Designing a helical minibinder against RimM

The site on ribosome maturation factor RimM from Acholeplasmataceae poses a mixed chemical problem. Nonpolar side chains on its strands and loops lie next to charged and amide groups, so a binder has to cover the greasy surface while leaving the polar groups with either water or a partner. All effects on binding described here are inferred from computed structures, and none has been checked by experiment.

Target sequence: MLMMQKIGRVINTHGVRGELKIKPETDFDRFEEGKEVYIKGIKLKIKSIRDQQQMLLIVFENYGSLNDVMTFKGQDVFTDEAYEITEEDTYHFLELIGLKVYTDTNDYVGVVTDVLEVPQGHLLEIKNNDNKNLVPFRKEFVSDVTNDKIIIKPIEGLLK

Starting binder, 83 residues: SAMYEIDVLLFRLIAMLMMAYPDYDRKELLKHFEKINKAKNSEEYFKTTLEVLEKIKEIFKGAPQDIKNVIQEIEEIAEKELQ

Co-folded model of the target and the binder:
Amino acid sequence: MLMMQKIGRVINTHGVRGELKIKPETDFDRFEEGKEVYIKGIKLKIKSIRDQQQMLLIVFENYGSLNDVMTFKGQDVFTDEAYEITEEDTYHFLELIGLKVYTDTNDYVGVVTDVLEVPQGHLLEIKNNDNKNLVPFRKEFVSDVTNDKIIIKPIEGLLK
Amino acid sequence: SAMYEIDVLLFRLIAMLMMAYPDYDRKELLKHFEKINKAKNSEEYFKTTLEVLEKIKEIFKGAPQDIKNVIQEIEEIAEKELQ
Repeated sequence: MLMMQKIGRVINTHGVRGELKIKPETDFDRFEEGKEVYIKGIKLKIKSIRDQQQMLLIVFENYGSLNDVMTFKGQDVFTDEAYEITEEDTYHFLELIGLKVYTDTNDYVGVVTDVLEVPQGHLLEIKNNDNKNLVPFRKEFVSDVTNDKIIIKPIEGLLK
Repeated sequence: SAMYEIDVLLFRLIAMLMMAYPDYDRKELLKHFEKINKAKNSEEYFKTTLEVLEKIKEIFKGAPQDIKNVIQEIEEIAEKELQ
């Protein structure tokens, strides 16, 4: 089952060689040569990409003319990469187990005991004696990861 | 962007729900949120988000106020985008 996340929108075509002007809608750069995205339910592979003033100019493989891409204007761009995990990243998640967790104000939160998969990504399960916290493993919630510890942002409602 | 804000809030909401309702079937809970990730465009994303949140409110009628506040924040963002 593919999980789809909106990562941008096609604003307009650009020129006659199939370039699309795309406004990205994430802080992460989810657009790279060789990556696949979906527009109108069609799976498209990025052939080339360049920046233009907070926008991206992208050519997709097999869509090399204006006529090939005219119908994509105004459409949203999706990815089935709900999180950036490879087989190696799965191995790295296991290495998070056992790390001590602190807030960015140096308050001790606990130790990572598990990494739980959910549709939006991965949650850190963090235990401190009888307390358990679940913290999204994402830049909005995690400031730093080292070999020894993880620093999280204190988000209302997530830390008890 | 609205989708970015909602995605972060949904992630936070899932964590809060799993903390508040540890005995609820995790697979059943997460199944509802998976539907949002299947959206093919922004309109479908916002509509599906609202539908899922209505279901979550039916399941967890007595949810703590902090959970209700996050749900309301998501709903307000999605509703503005659909106007």

In the starting model, binder helix 1 makes most of the contacts. Its Y4 and V8 lie by target E140, while F11, A15, M18 and M19 cover a patch that includes target L123, L134 and P136. Binder helix 2 leans on the target loop at V118 and P119. Every mutation is in the binder, and each variant is built on and compared with the current lead, initially the starting design.

1. A15L, F33S and A39L together are predicted to be strongly deleterious, and the variant has no reliable bound model. In the lead, A15 on helix 1 sits against target L123, L134 and P136, where leucine may not have room. F33 only grazes target P119 and A39 makes no lasting contact, but neither of their mutations can be ruled out.

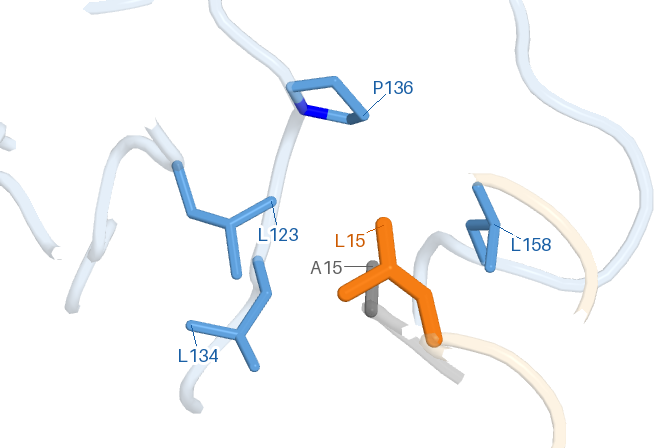
A15L beside target L123, L134, P136 and L158, with the old side chain in gray, the new one in orange and target residues in blue. Only one of the repeated predictions is pictured each time, with dashes for its possible hydrogen bonds; a bond that most other predictions lack is treated as absent in the text.

2. With F11S, A15L and L30W, the binder is predicted to bind far worse, again without a dependable placement. Serine removes a ring that spans target V118, L123, P136 and R138, and tryptophan adds bulk where L30 meets target V118 and P119. The recurrence of A15L strengthens the suspicion of crowding at position 15 without isolating it.

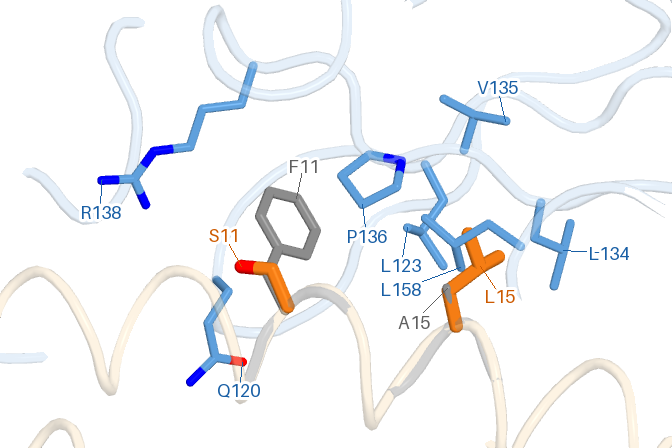
F11S and A15L, superimposed on the earlier design's pose, near target Q120, L123, L134, P136 and R138.

3. The pair R12I and M16V is predicted to be neutral, so the lead is unchanged. I12 keeps target F141 and L158 but gives up I155 and arginine's hydrogen bond to the E156 backbone. V16 only brushes target G157, which methionine packs against. The binder shifts and F33 settles onto target P119, perhaps offsetting those losses.

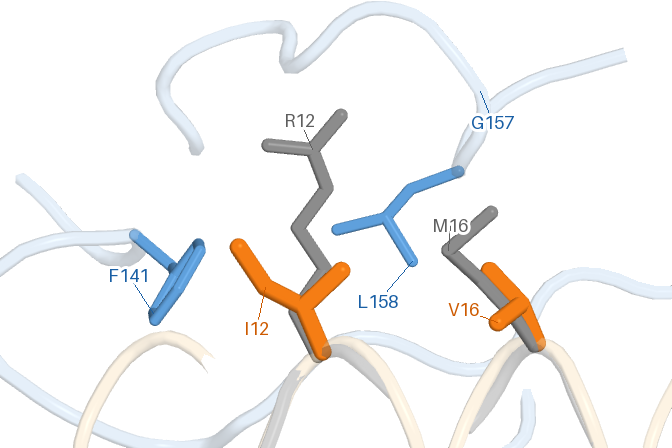
R12I and M16V near target F141, G157 and L158, with the old binder superimposed on the new pose.

4. Combining M18V, N37F and K38V is predicted to be highly deleterious, and no trustworthy complex emerges. Valine is probably too short to match M18's reach to target L123 and L134. Phenylalanine cannot make the hydrogen bond from N37, on helix 2, to the target P119 backbone. K38 has no stable target partner, so the other two are likelier causes.

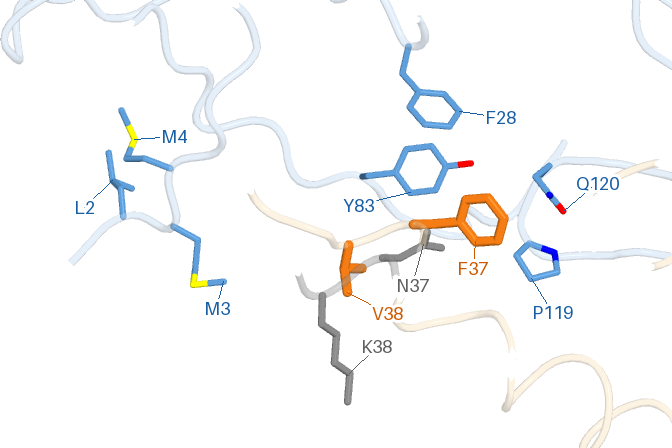
N37F and K38V with target residues including F28, Y83, P119 and Q120.

5. The variant carrying M18H and S42A is predicted to bind much worse. The binder moves, and H18 retains target L134 but loses L123. Position 42, on helix 3, has no consistent contact before or after, which points to the polar imidazole being a poor substitute for methionine among these leucines.

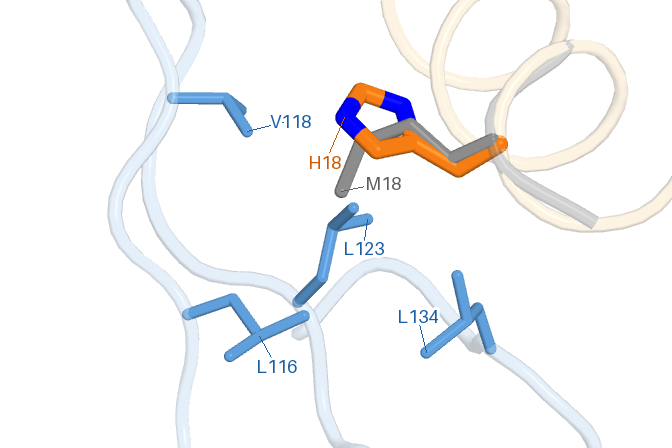
M18H facing target L116, V118, L123 and L134.

6. D7N, F11P and E76K are jointly predicted to be beneficial, and this variant becomes the current lead. P11 touches just Q120 and P136 of the target surface that phenylalanine covered. N7 remains marginal but removes a negative charge near target D27, and K76 on helix 4 is away from the interface. The binder repositions: M18 leaves target L123, M3 gains target D29, and F33 packs on target P119 while its backbone hydrogen-bonds to Q120. Proline usually strains a helix, so any gain may come from the new seating, and no single mutation can be credited.

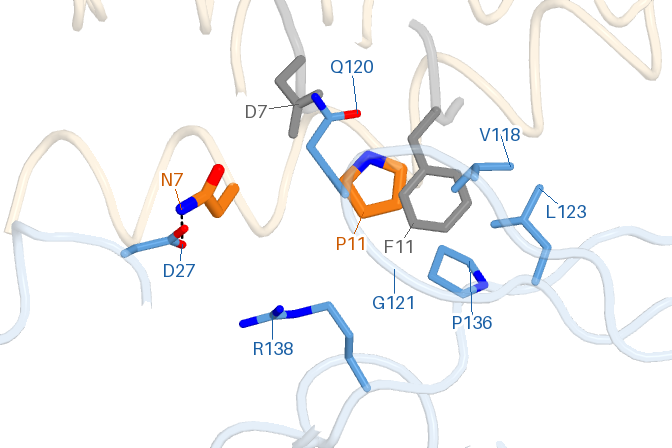
F11P and D7N amid target D27, V118, Q120, L123, P136 and R138.

7. Adding L10Q and R12I is predicted to be deleterious. Q10 largely withdraws from target Q120, and I12 holds only F141, losing I155, L158 and the hydrogen bond to E156. Binder F33 also lets go of the target loop. R12I appeared neutral in variant 3, so L10Q or the new seating may account for the difference.

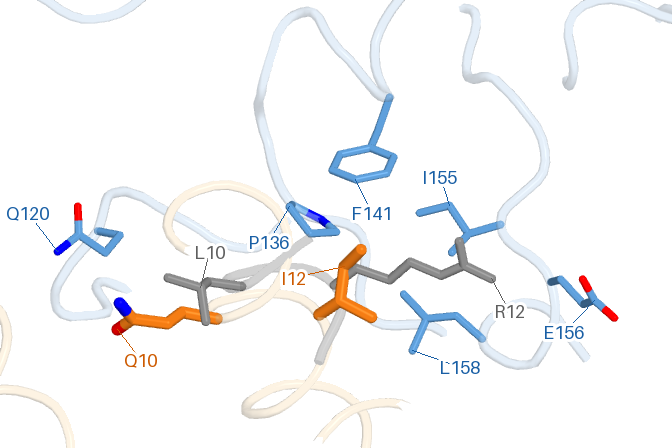
R12I and L10Q with target Q120, P136, F141, I155, E156 and L158.

8. V8L with R26M is predicted to bind worse. L8 adds target R138 to valine's contacts with E140 and F141, but the binder shifts and M3 loses target D29. M26 removes a positive charge from beside target K132, which should help, so the larger side chain at position 8 is the more plausible cost.

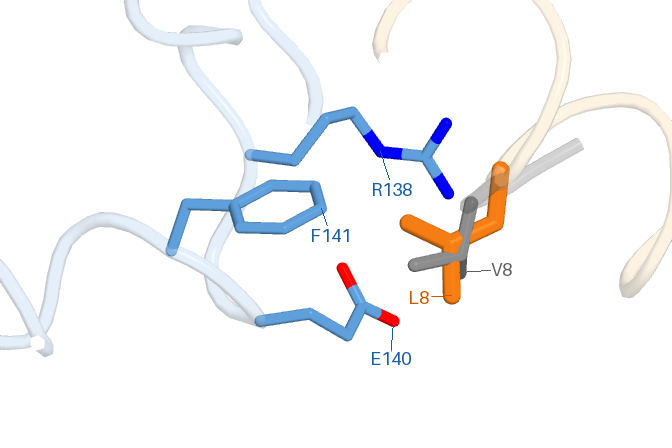
V8L next to target R138, E140 and F141.

9. For R12M and N37H, the predicted effect is neutral, and neither is kept. M12 preserves the packing on target F141, I155 and L158 without arginine's hydrogen bond. H37 trades asparagine's hydrogen bonds to target P119 and Q120 for contact with target Y83, and binder M3 and F33 lose packing. A gain at one position could be masking a loss at the other.

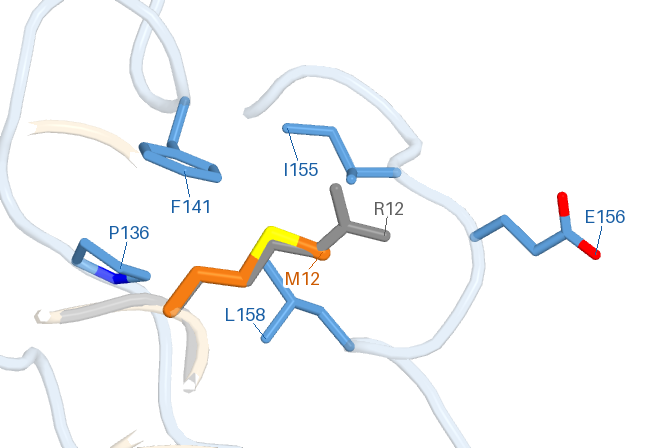
R12M near target P136, F141, I155, E156 and L158, with the old binder overlaid on the new pose.

10. M3H and V8N are predicted to be deleterious as a pair. H3 keeps target F28 but not D29. N8 hydrogen-bonds to target R138 and leaves F141, while binder R12 slips off target L158. The new polar contact apparently does not repay the lost nonpolar ones.

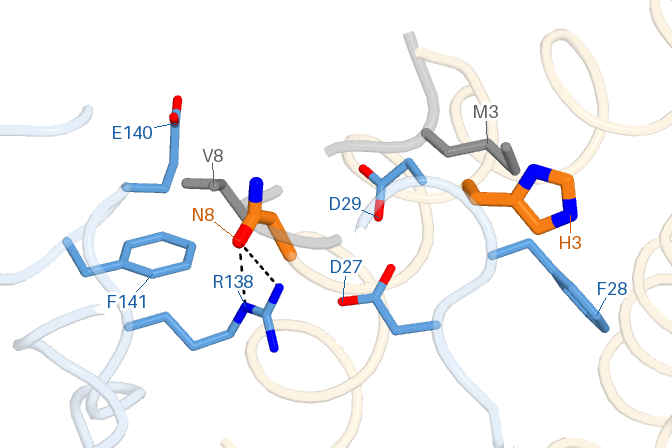
V8N and M3H among target D27, F28, D29, R138, E140 and F141.

11. A variant with L10V, M19K and K40A is predicted to bind far worse. V10 still meets target Q120, and loop residue K40 had little contact to lose. K19 replaces methionine's packing on target K132, N133 and L134 with hydrogen bonds to N133 and the backbones of K132 and K160. Uncovering L134 and placing a charge among lysines may outweigh those bonds. Binder F33 also loses target P119.

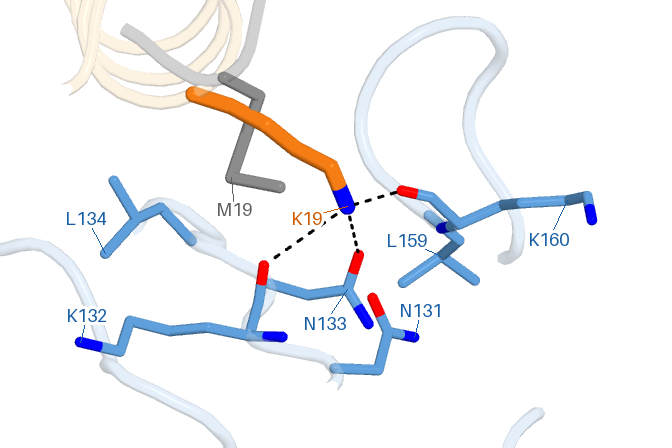
M19K alongside target K132, N133, L134 and K160.

12. R12M paired with A63M is predicted to be beneficial, and both join the current lead. M12 again packs on target F141, I155 and L158 and forgoes the hydrogen bond to E156. It plausibly offers this nonpolar patch arginine's reach without the charge, which would suggest that N37H hid a gain in variant 9. Loop position 63 has no persistent target contact either way, though an indirect effect remains possible.

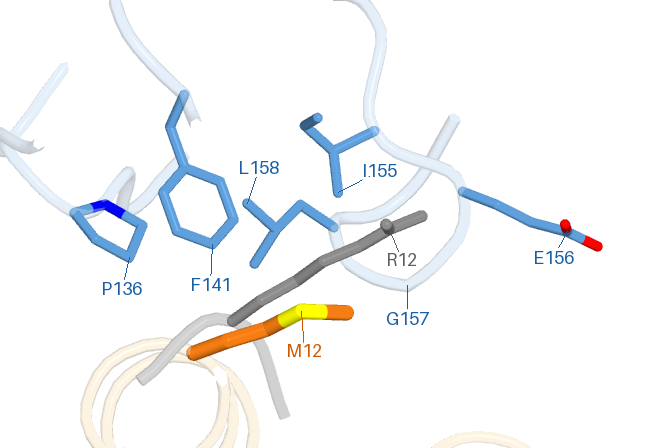
R12M against target F141, I155, E156, G157 and L158.

13. The combination V8D, I14W and N41S is predicted to be strongly deleterious. D8 forms a salt bridge with target R138 but also sits close to the like charge of E140. W14 extends from target V118 to P119, and S41 drops a hydrogen bond to the target Q53 backbone. As the binder shifts, Y4 gains target F141 but loses its bond to E140, and L30 leaves target V118. Repulsion, bulk and the lost bonds could all contribute.

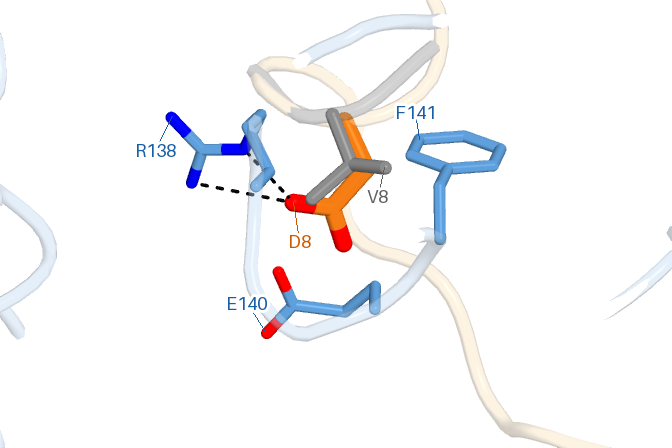
V8D by target R138, E140 and F141, with the old binder aligned to the new pose.

14. With A15F and D66Y, the design is predicted to bind much worse and cannot be placed with confidence. D66 on helix 4 only skims target G157, whereas A15 lies directly on target L123 and L134. Every enlargement of A15 so far has coincided with loss of a reliable model, consistent with a very tight space.

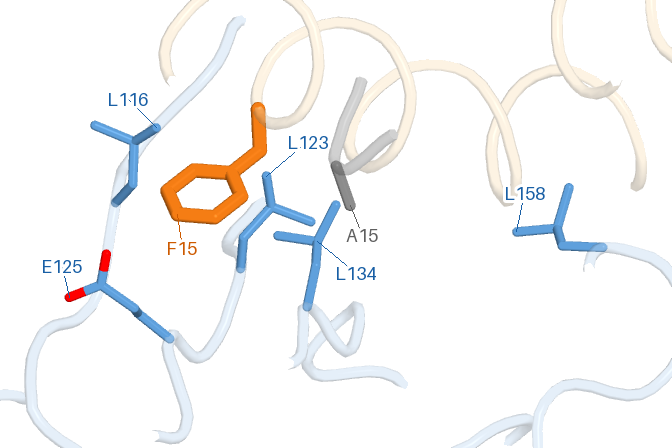
A15F with target L116, L123, E125, L134 and L158.

15. Y4H, M16Y and F33Q are predicted to be highly deleterious together. H4 keeps the hydrogen bond to target E140 but not tyrosine's packing. Y16 adds target L158 and a bond to the E156 backbone, Q33 retains phenylalanine's contacts, and binder M19 moves from target K132 to N133. These modest changes do not explain so large a drop.

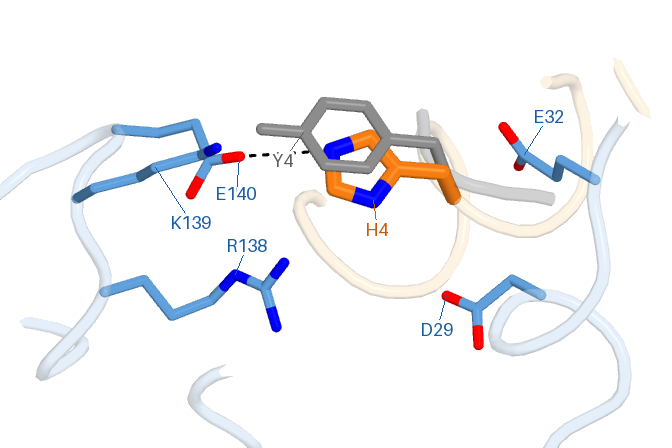
Y4H near target D29, E32, R138, K139 and E140.

16. The set L10F, K40R and Y45Q is predicted to bind worse. F10 still rests on target Q120, but binder N37 loses its hydrogen bond to that residue. R40 gives up lysine's faint contacts, and Q45 on helix 3 no longer covers target F28. Losing that aromatic packing and disturbing Q120 are both credible causes.

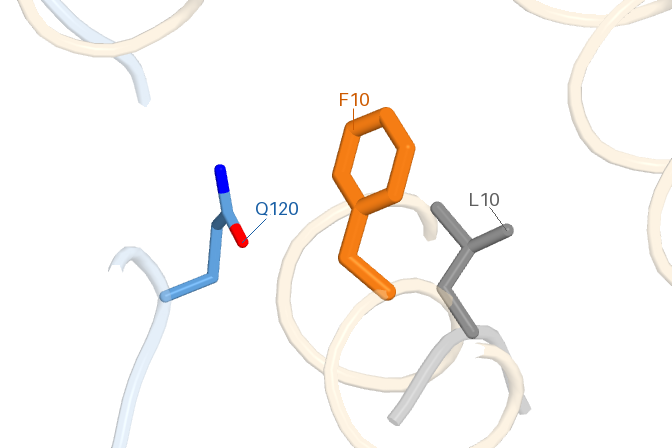
L10F beside target Q120.

17. Introducing L10Y, I14Y and R26W is predicted to be severely deleterious. Y10 stays on target Q120, Y14 adds target P119 to V118, and W26 removes the like charge near target K132. However, binder F33 and N37 lose their hydrogen bonds to Q120, F33 leaves P119, and binder E34 approaches the negative target E117. The larger rings seem to displace helix 2 from the loop.

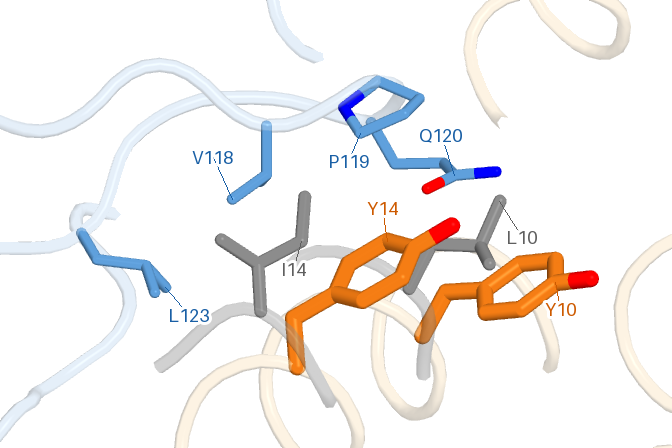
I14Y and L10Y at target V118, P119, Q120 and L123.

18. L10K with M18Y is predicted to bind far worse. K10 hardly reaches target Q120, while Y18 spreads from target L134 onto L116, V118 and L123. Binder N37 gains packing on Q120, but P11 loses it, and the hydrogen bonds from binder F33 to Q120 and from N37 to P119 disappear. Wider coverage of the strands apparently fails to compensate for a looser hold on the loop.

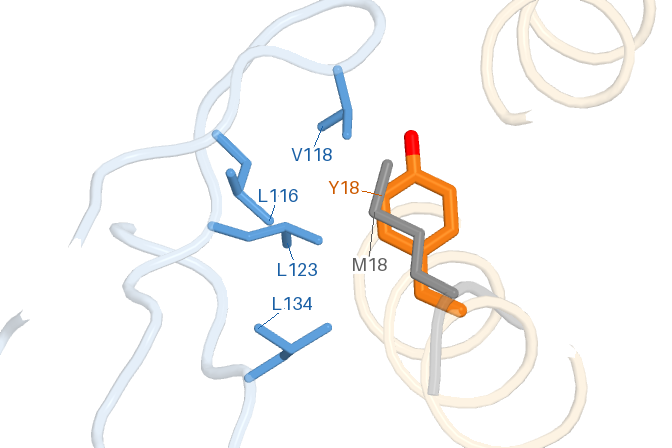
M18Y among target L116, V118, L123 and L134.

The best design overall is variant 12, which carries D7N, F11P, R12M, A63M and E76K. It is predicted to bind far better than the starting design, and its interface is modeled with confidence.

Final binder: SAMYEINVLLPMLIAMLMMAYPDYDRKELLKHFEKINKAKNSEEYFKTTLEVLEKIKEIFKGMPQDIKNVIQEIEKIAEKELQ

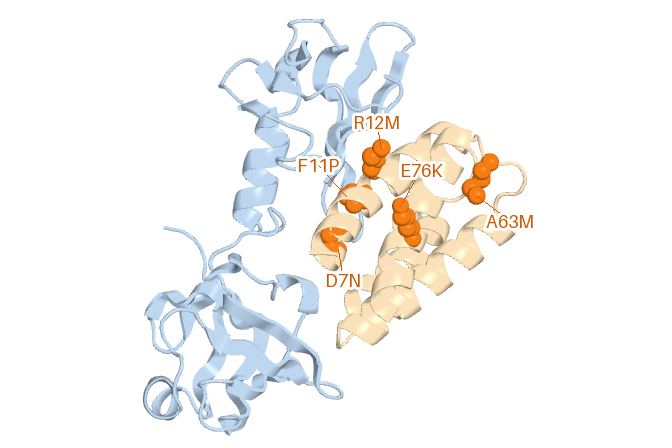
The final complex, with the target in pale blue, the binder in pale orange and side chains that differ from the start as orange spheres.

Because mutations always came in groups, preferences at individual positions are inferences. On helix 1, the predictions favor a nonpolar face of carefully limited size: alanine at 15 against target L123 and L134, flexible methionines at 18 and 19 over L134, and methionine at 12 on F141, I155 and L158. Near target E140, they favor tyrosine at 4 and the small, nonpolar valine at 8. Proline at 11 is supported only in company with N7 and K76.

At the target loop from V118 to Q120, the models favor aliphatic L10 and I14, with L30 and F33 packing from helix 2 and hydrogen bonds supplied by N37 and the F33 backbone. Binder M3 and Y45 add cover on target F28. The predictions disfavor enlarging position 15, placing aromatic rings at 10, 14 or 18, and putting polar or charged groups at 8, 10, 18 or 19. A new hydrogen bond, salt bridge or broader contact is not expected to help if it uncovers nonpolar surface or unseats helix 2.